Designing a minibinder against a Cro-like repressor

This site posed the problem of covering greasy side chains that lay among charged and polar ones. A binder had to shield phenylalanines and aliphatic residues from water while accommodating the lysines, aspartates, arginine and exposed backbone beside them. The target was a Cro-like repressor, possibly just one domain of it. All structures and effects on binding described here were estimates from structure prediction, and none was measured.

Target sequence: MCTSQVTFDYCKLRGRIVEKFGSQRAFADALKTSENQVSYKLNNKKKFEDREILHWCELLGIPDRDINLYFFTKSVQNV

Starting binder sequence: SILNEKEHEELTKEVVEEAIRILRENDISEKDVKFFVFLLRRSLRTVYDRETLIREAEEFIPNFIAWVKFFNQ

Predicted complex (target, then binder):
Amino acid sequence: MCTSQVTFDYCKLRGRIVEKFGSQRAFADALKTSENQVSYKLNNKKKFEDREILHWCELLGIPDRDINLYFFTKSVQNV
Amino acid sequence: SILNEKEHEELTKEVVEEAIRILRENDISEKDVKFFVFLLRRSLRTVYDRETLIREAEEFIPNFIAWVKFFNQ
């Protein structure tokens, strides 16, 4: 179970990256960025910029309707 | 209920205008308001069920506000 304080839950995004690219490193290469930059976004260390969200959706095949689900879903502790 | 193209455009405009008011009430910068309007319009583009469109917008707004405030801390 993913449990944390109020942060943003990127578990679906992590899963999609593995599904489409096999690894964060391979995905970072496709984005033409470093693996560290990908990791920072996925660990709530750095926010997504507007163009990044669209570019990630394009590469990962995420439909526009699912932007909220993949990028803006809060992680809330469940009982 | 299923929206036609004109109804979809009109409802989307209403929802976006309401979202803008809510974001401004929550002290969201104009840059981030514009960013959200862009994302919201894209996410609703293919949603033609009236009740679903409203519900999805209502869920997205607070998530985006929390996101902005989290990273501004």

The 73-residue binder made most of its contacts through two helices. On helix 2, F35, F38 and L39 lay against the target's D50, I53, L54, I67 and F72, while R42 and R45 paired with the target's D64. On helix 3, F60, N63, F64 and W67 surrounded the target's F72, and F70 and F71 reached toward its T7, F8 and the loop from N44 to K47. Every change below was made in the binder and judged against the baseline, the best design up to that point.

For the variant combining F38Y and F71W, binding to the target probably improved. On helix 2, Y38 touched the target's L54 just as the phenylalanine had. On helix 3, W71 kept the contacts with the target's N44, K46 and K47 and added K45, while its neighbor F70 lost touch with T7 and N44. A broad indole can lie along the hydrocarbon stems of lysines, although this variant alone could not apportion the credit. Both changes entered the baseline.

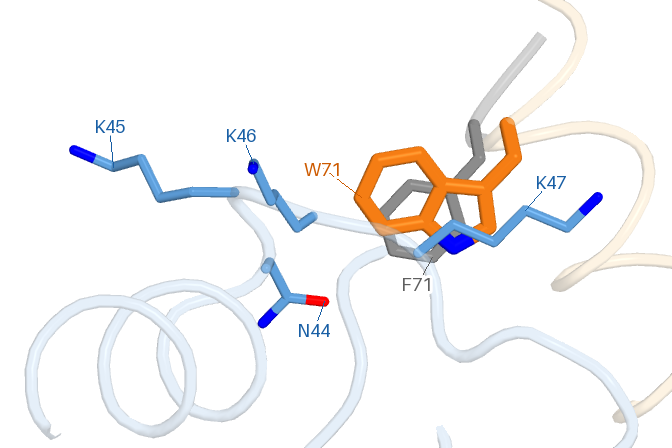
F71W beside the target's N44, K45, K46 and K47, with the old side chain gray, the new one orange and target residues blue. Throughout, dashed lines are the polar contacts of just the one model drawn; the text counts only contacts that most of the models share.

When E56Y was made on helix 3, predicted binding stayed put. The glutamate had formed a salt bridge with the target's R65. The tyrosine instead rested against R65 and N68 and hydrogen-bonded to their backbone, and the binder's V47 lost contact with R65. One set of interactions apparently paid for the other, and the baseline kept E56.

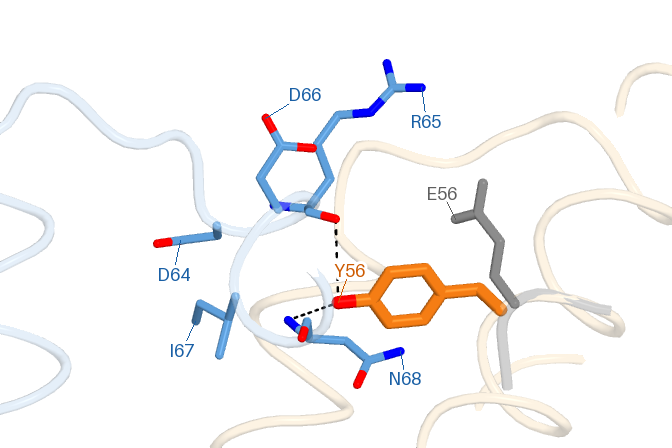
E56Y with the target's residues D64 through N68.

The S43I change on helix 2 spared the predicted affinity. Serine had only grazed the target's D64 and R65, whereas isoleucine reached the target's I67. The extra hydrophobic contact brought no evident benefit and was not carried forward.

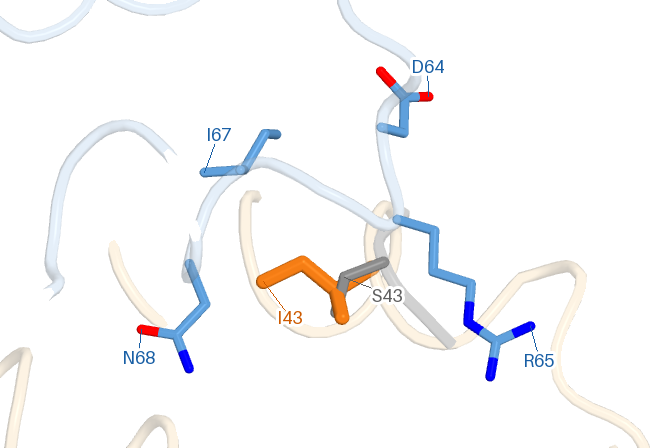
S43I near the target's D64, R65, I67 and N68.

With F35N and F60Y together, binding probably deteriorated. On helix 2, the smaller, polar N35 still met the target's D50 but no longer covered I53. On helix 3, Y60 retained the contacts with the target's N68 and F72, while the binder's L39 lost the target's I67. Reduced hydrophobic cover was a plausible cause, but either change could have been responsible, and both were dropped.

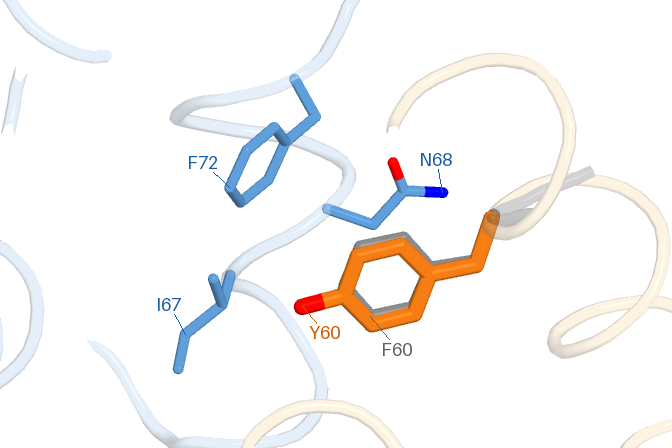
F60Y with the target's I67, N68 and F72.

When N63D was introduced on helix 3, predicted binding went down. Asparagine had hydrogen-bonded to the target's N68 and to the backbone of its F72. Aspartate kept the first bond and gained a salt bridge with the target's K74, but lost the backbone bond. An amide can donate a hydrogen bond and a carboxylate cannot, so the position probably needed a donor more than a charge. N63 stayed.

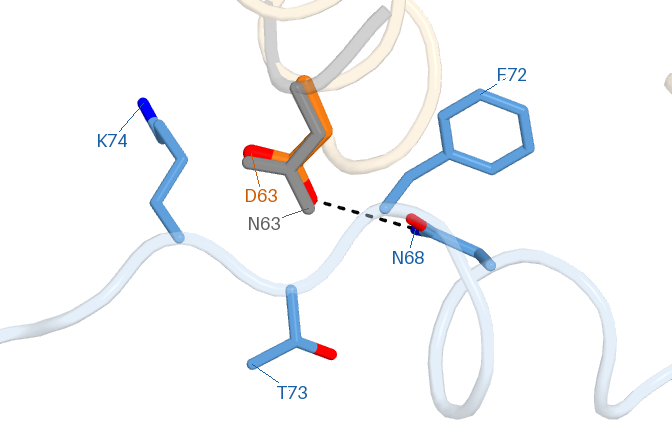
N63D among the target's N68, F72, T73 and K74.

The pair F60E and A66L, both on helix 3, severely compromised the predicted affinity. E60 stayed by the target's N68, with a hydrogen bond involving backbone, but gave up the contact with F72. The binder's N63 also lost its bond to the F72 backbone. L66 touched the target's K74 as alanine had. Replacing a ring with a charge beside a hydrophobic residue was the likelier culprit, though the two changes were not separated. Neither was kept.

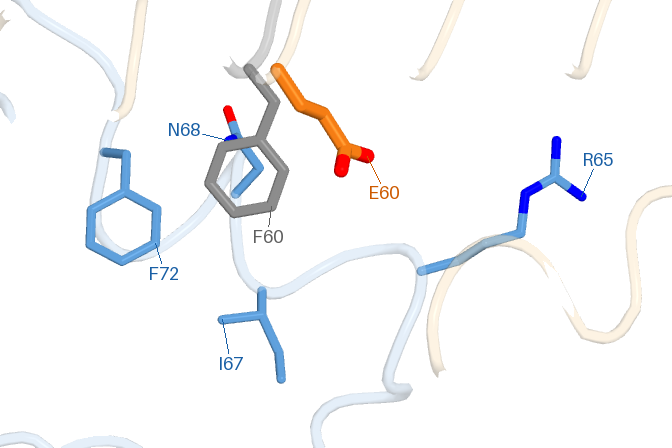
F60E with the target's R65, I67, N68 and F72.

For the E59N variant, binding probably persisted unchanged. This helix 3 position only brushed the target's N68 with either side chain, so its charge seemed to matter little. The baseline kept E59.

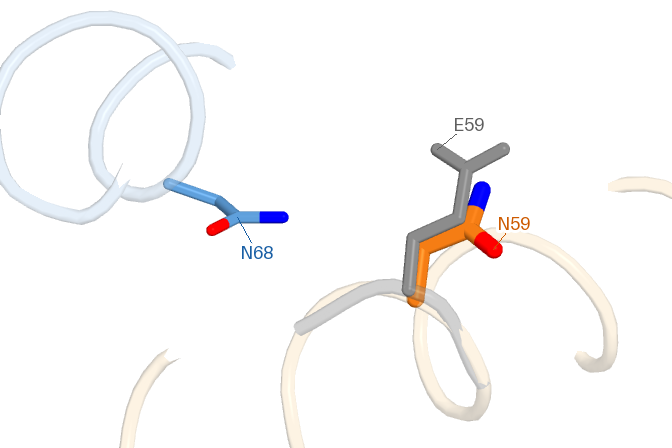
E59N beside the target's N68.

When P62D was made on helix 3, predicted binding went up. Proline had made no consistent contact with the target, while aspartate formed a salt bridge with its K74. Elsewhere, the binder's K31 paired with the target's D50. The new charge pairs may have helped, as may the removal of proline, which lacks the backbone NH that normally hydrogen-bonds within a helix. D62 joined the baseline.

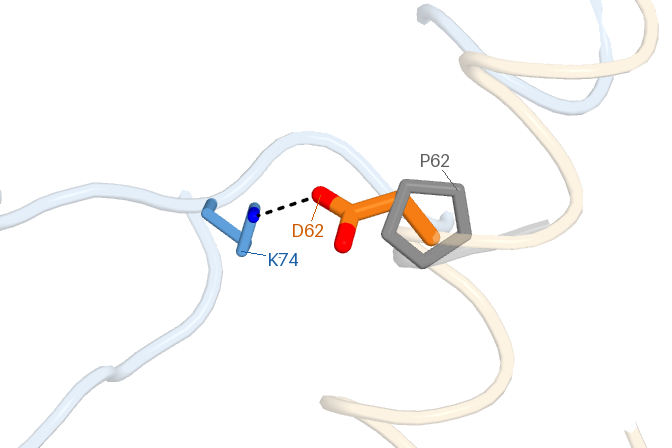
P62D beside the target's K74.

The W67Y change on helix 3 boosted the predicted affinity. Tryptophan had sat among the target's F8, K47, F48 and F72. Tyrosine kept the contacts with F8, K47 and F72, and exchanged the one with F48 for a hydrogen bond to that residue's backbone. Either the new bond or a better fit of the smaller ring could have explained the gain. Y67 was carried forward.

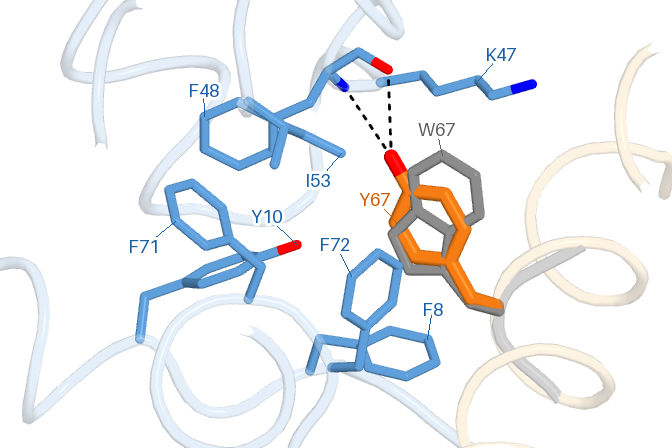
W67Y among the target's F8, Y10, K47, F48, I53, F71 and F72.

For the variant with T52V and Y67L, binding probably deteriorated sharply. Binder position 52, on helix 3, remained at the fringe of the target's R65. L67 still touched the target's F8 and F72 but lost both K47 and the bond to F48. A branched side chain presumably filled this aromatic pocket less well than a flat ring, although a cost from T52V could not be excluded. Both changes were discarded.

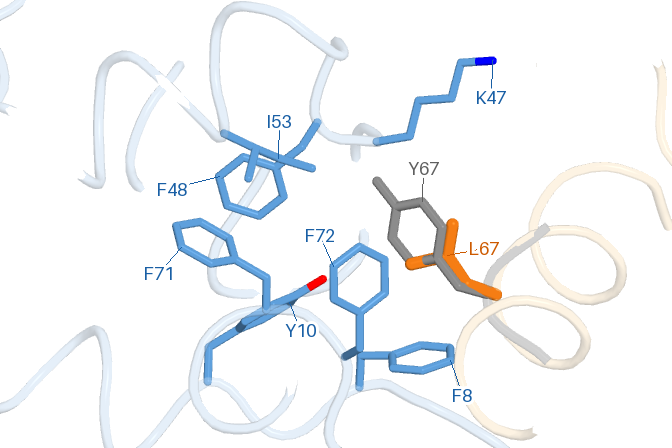
Y67L among the target's F8, Y10, K47, F48, I53, F71 and F72.

When W71F restored the original residue at that position, predicted binding went down. Phenylalanine kept the target's N44, K46 and K47 but lost K45, and a new salt bridge from the binder's D32 to K47 did not compensate. This reversal isolated one change from the first variant and supported the idea that the larger ring covered the lysine-rich loop better. W71 remained.

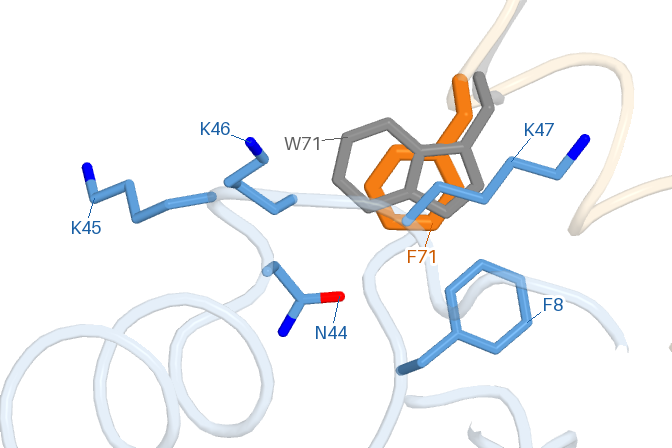
W71F with the target's F8, N44, K45, K46 and K47.

The F70Q change on helix 3 left the predicted affinity about where it was. In the baseline, the ring lay against the target's T7, F8 and N44. Glutamine kept the F8 contact and hydrogen-bonded to the target's N44 and V6 backbone. This partly polar patch seemed to accept hydrogen bonds in place of ring contacts, but without a gain the baseline kept F70.

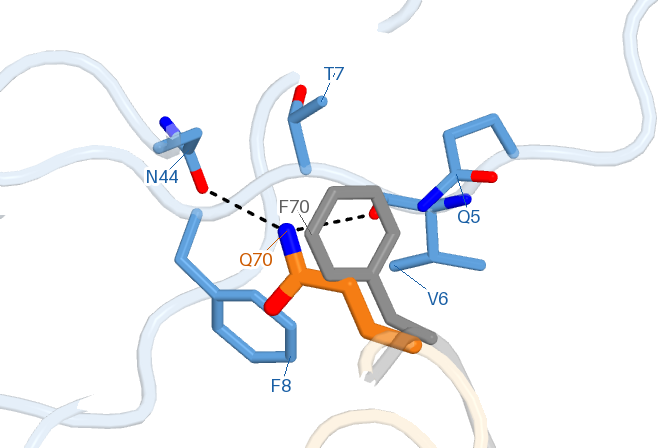
F70Q with the target's Q5, V6, T7, F8 and N44.

For the E59P variant, binding probably stayed much the same. Proline, like glutamate, made only glancing contact with the target's N68. Proline often disturbs a helix, and the contacts did not explain why it was tolerated here. It was not adopted.

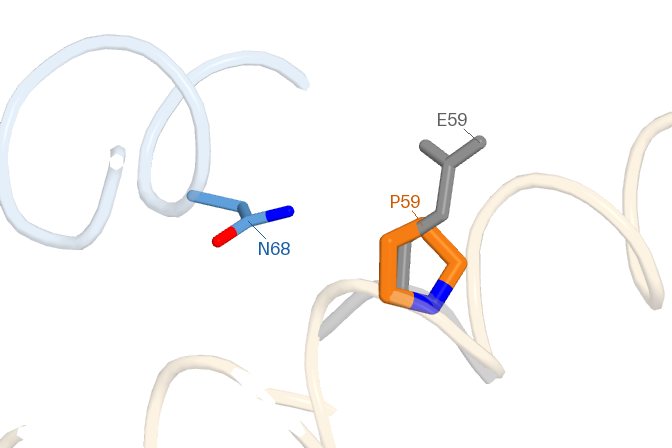
E59P beside the target's N68.

When L39M was made on helix 2, predicted binding held steady. Leucine had touched the target's I67 and F72, and methionine touched only F72. A flexible hydrophobic side chain was apparently an adequate substitute, but L39 stayed in the baseline.

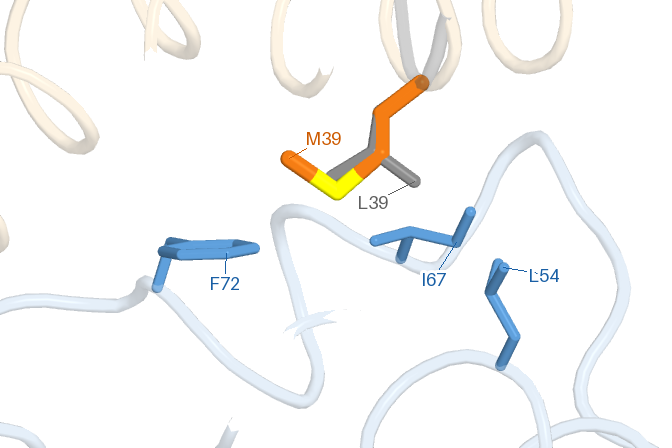
L39M near the target's L54, I67 and F72.

Together, T52Y and E56W compromised the predicted affinity. Y52 remained marginal to the target's R65. W56 abandoned the salt bridge with R65 and lay against the target's N68 and L69, while the binder's V47 lost R65 too. Tyrosine at 56 had given up the same salt bridge without harm, but had kept other contacts with R65. Leaving that arginine unattended may therefore have been the cost, unless the bulk of Y52 was to blame. Neither change was retained.

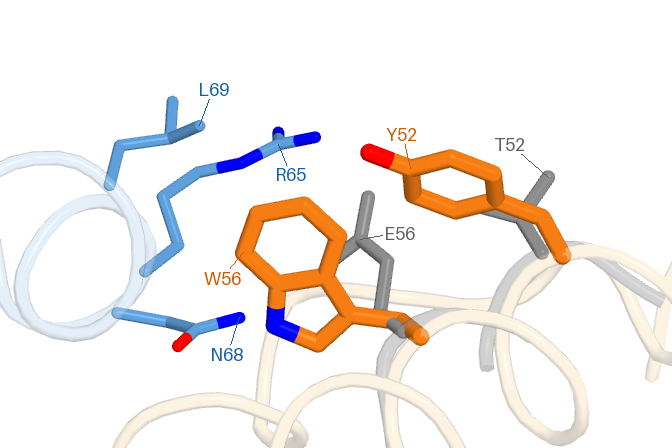
E56W and T52Y with the target's R65, N68 and L69.

For the variant with E59D and D62N, binding probably persisted unchanged. D59 stayed at the edge of the target's N68, and N62 lost the salt bridge to the target's K74 without forming another lasting contact. This suggested that the earlier gain from P62D owed more to replacing proline than to the charge pair, although the accompanying change left some doubt. The baseline kept E59 and D62.

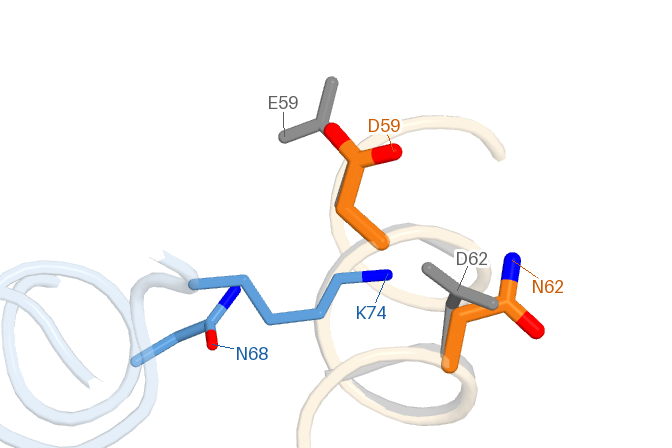
E59D and D62N with the target's N68 and K74.

When Y67F removed the hydroxyl, predicted binding stayed put. The ring still met the target's F8, K47 and F72, but the hydrogen bond to the F48 backbone was gone. That bond thus appeared dispensable, and tyrosine's advantage over tryptophan more likely came from the fit of a single ring. Y67 was kept.

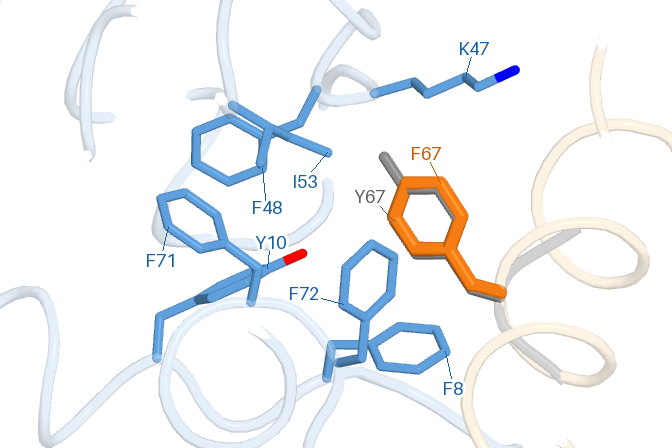
Y67F among the target's F8, Y10, K47, F48, I53, F71 and F72.

The F60H change compromised the predicted affinity. Histidine kept the contact with the target's N68 but lost F72, and the binder's L39 again lost the target's I67. As a lone change, it pointed directly to position 60, where a smaller, more polar ring probably sealed the hydrophobic patch less well. That reading also fitted the losses in the paired variants containing tyrosine or glutamate, both more polar than phenylalanine. F60 stayed.

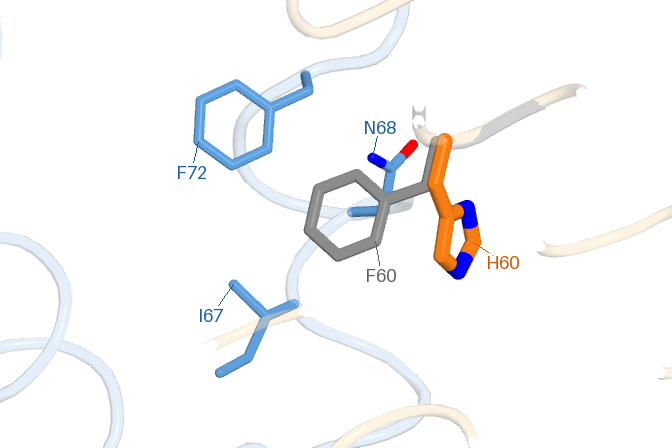
F60H with the target's I67, N68 and F72.

The best design overall was the baseline established by W67Y, carrying F38Y, P62D, W67Y and F71W. It was predicted to bind far better than the starting design, and its interface was modelled with confidence.

Final binder sequence: SILNEKEHEELTKEVVEEAIRILRENDISEKDVKFFVYLLRRSLRTVYDRETLIREAEEFIDNFIAYVKFWNQ

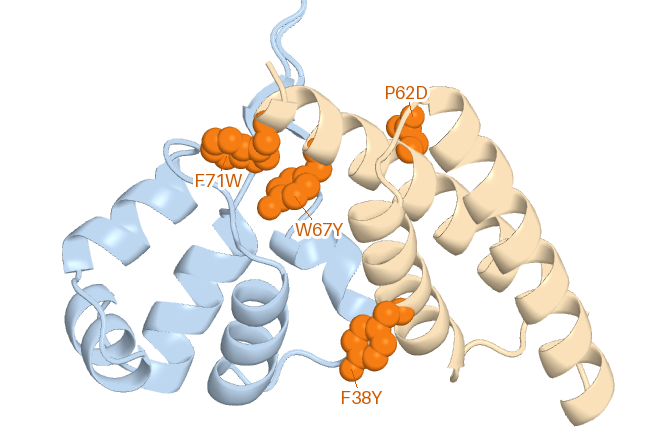
The whole final complex, with the target pale blue, the binder pale orange and the side chains that differ from the start shown as orange spheres.

The predictions favored a binder that enclosed the target's F72 with hydrophobic side chains at 39, 60, 64 and 67. They preferred phenylalanine at binder position 60, a single aromatic ring, tyrosine or phenylalanine, at 67, and tryptophan at 71 along the target's lysine-rich loop. Position 63 favored an amide able to donate a hydrogen bond to the target's backbone, and 62 did better with aspartate than proline, with asparagine apparently serving as well. On helix 2, the best design kept F35 and Y38 over the target's I53 and L54, and R42 and R45 beside its D64, though none of these was tested alone.

Binder positions 43, 59 and 70 tolerated the substitutions tried, as did 39 with methionine and 56 with tyrosine. The predictions argued against polar side chains at 60, a carboxylate at 63 and a smaller ring at 71. Less certainly, because the evidence came from paired changes, they also disfavored asparagine at 35, leucine at 67, and bulky rings at 52 and 56 together.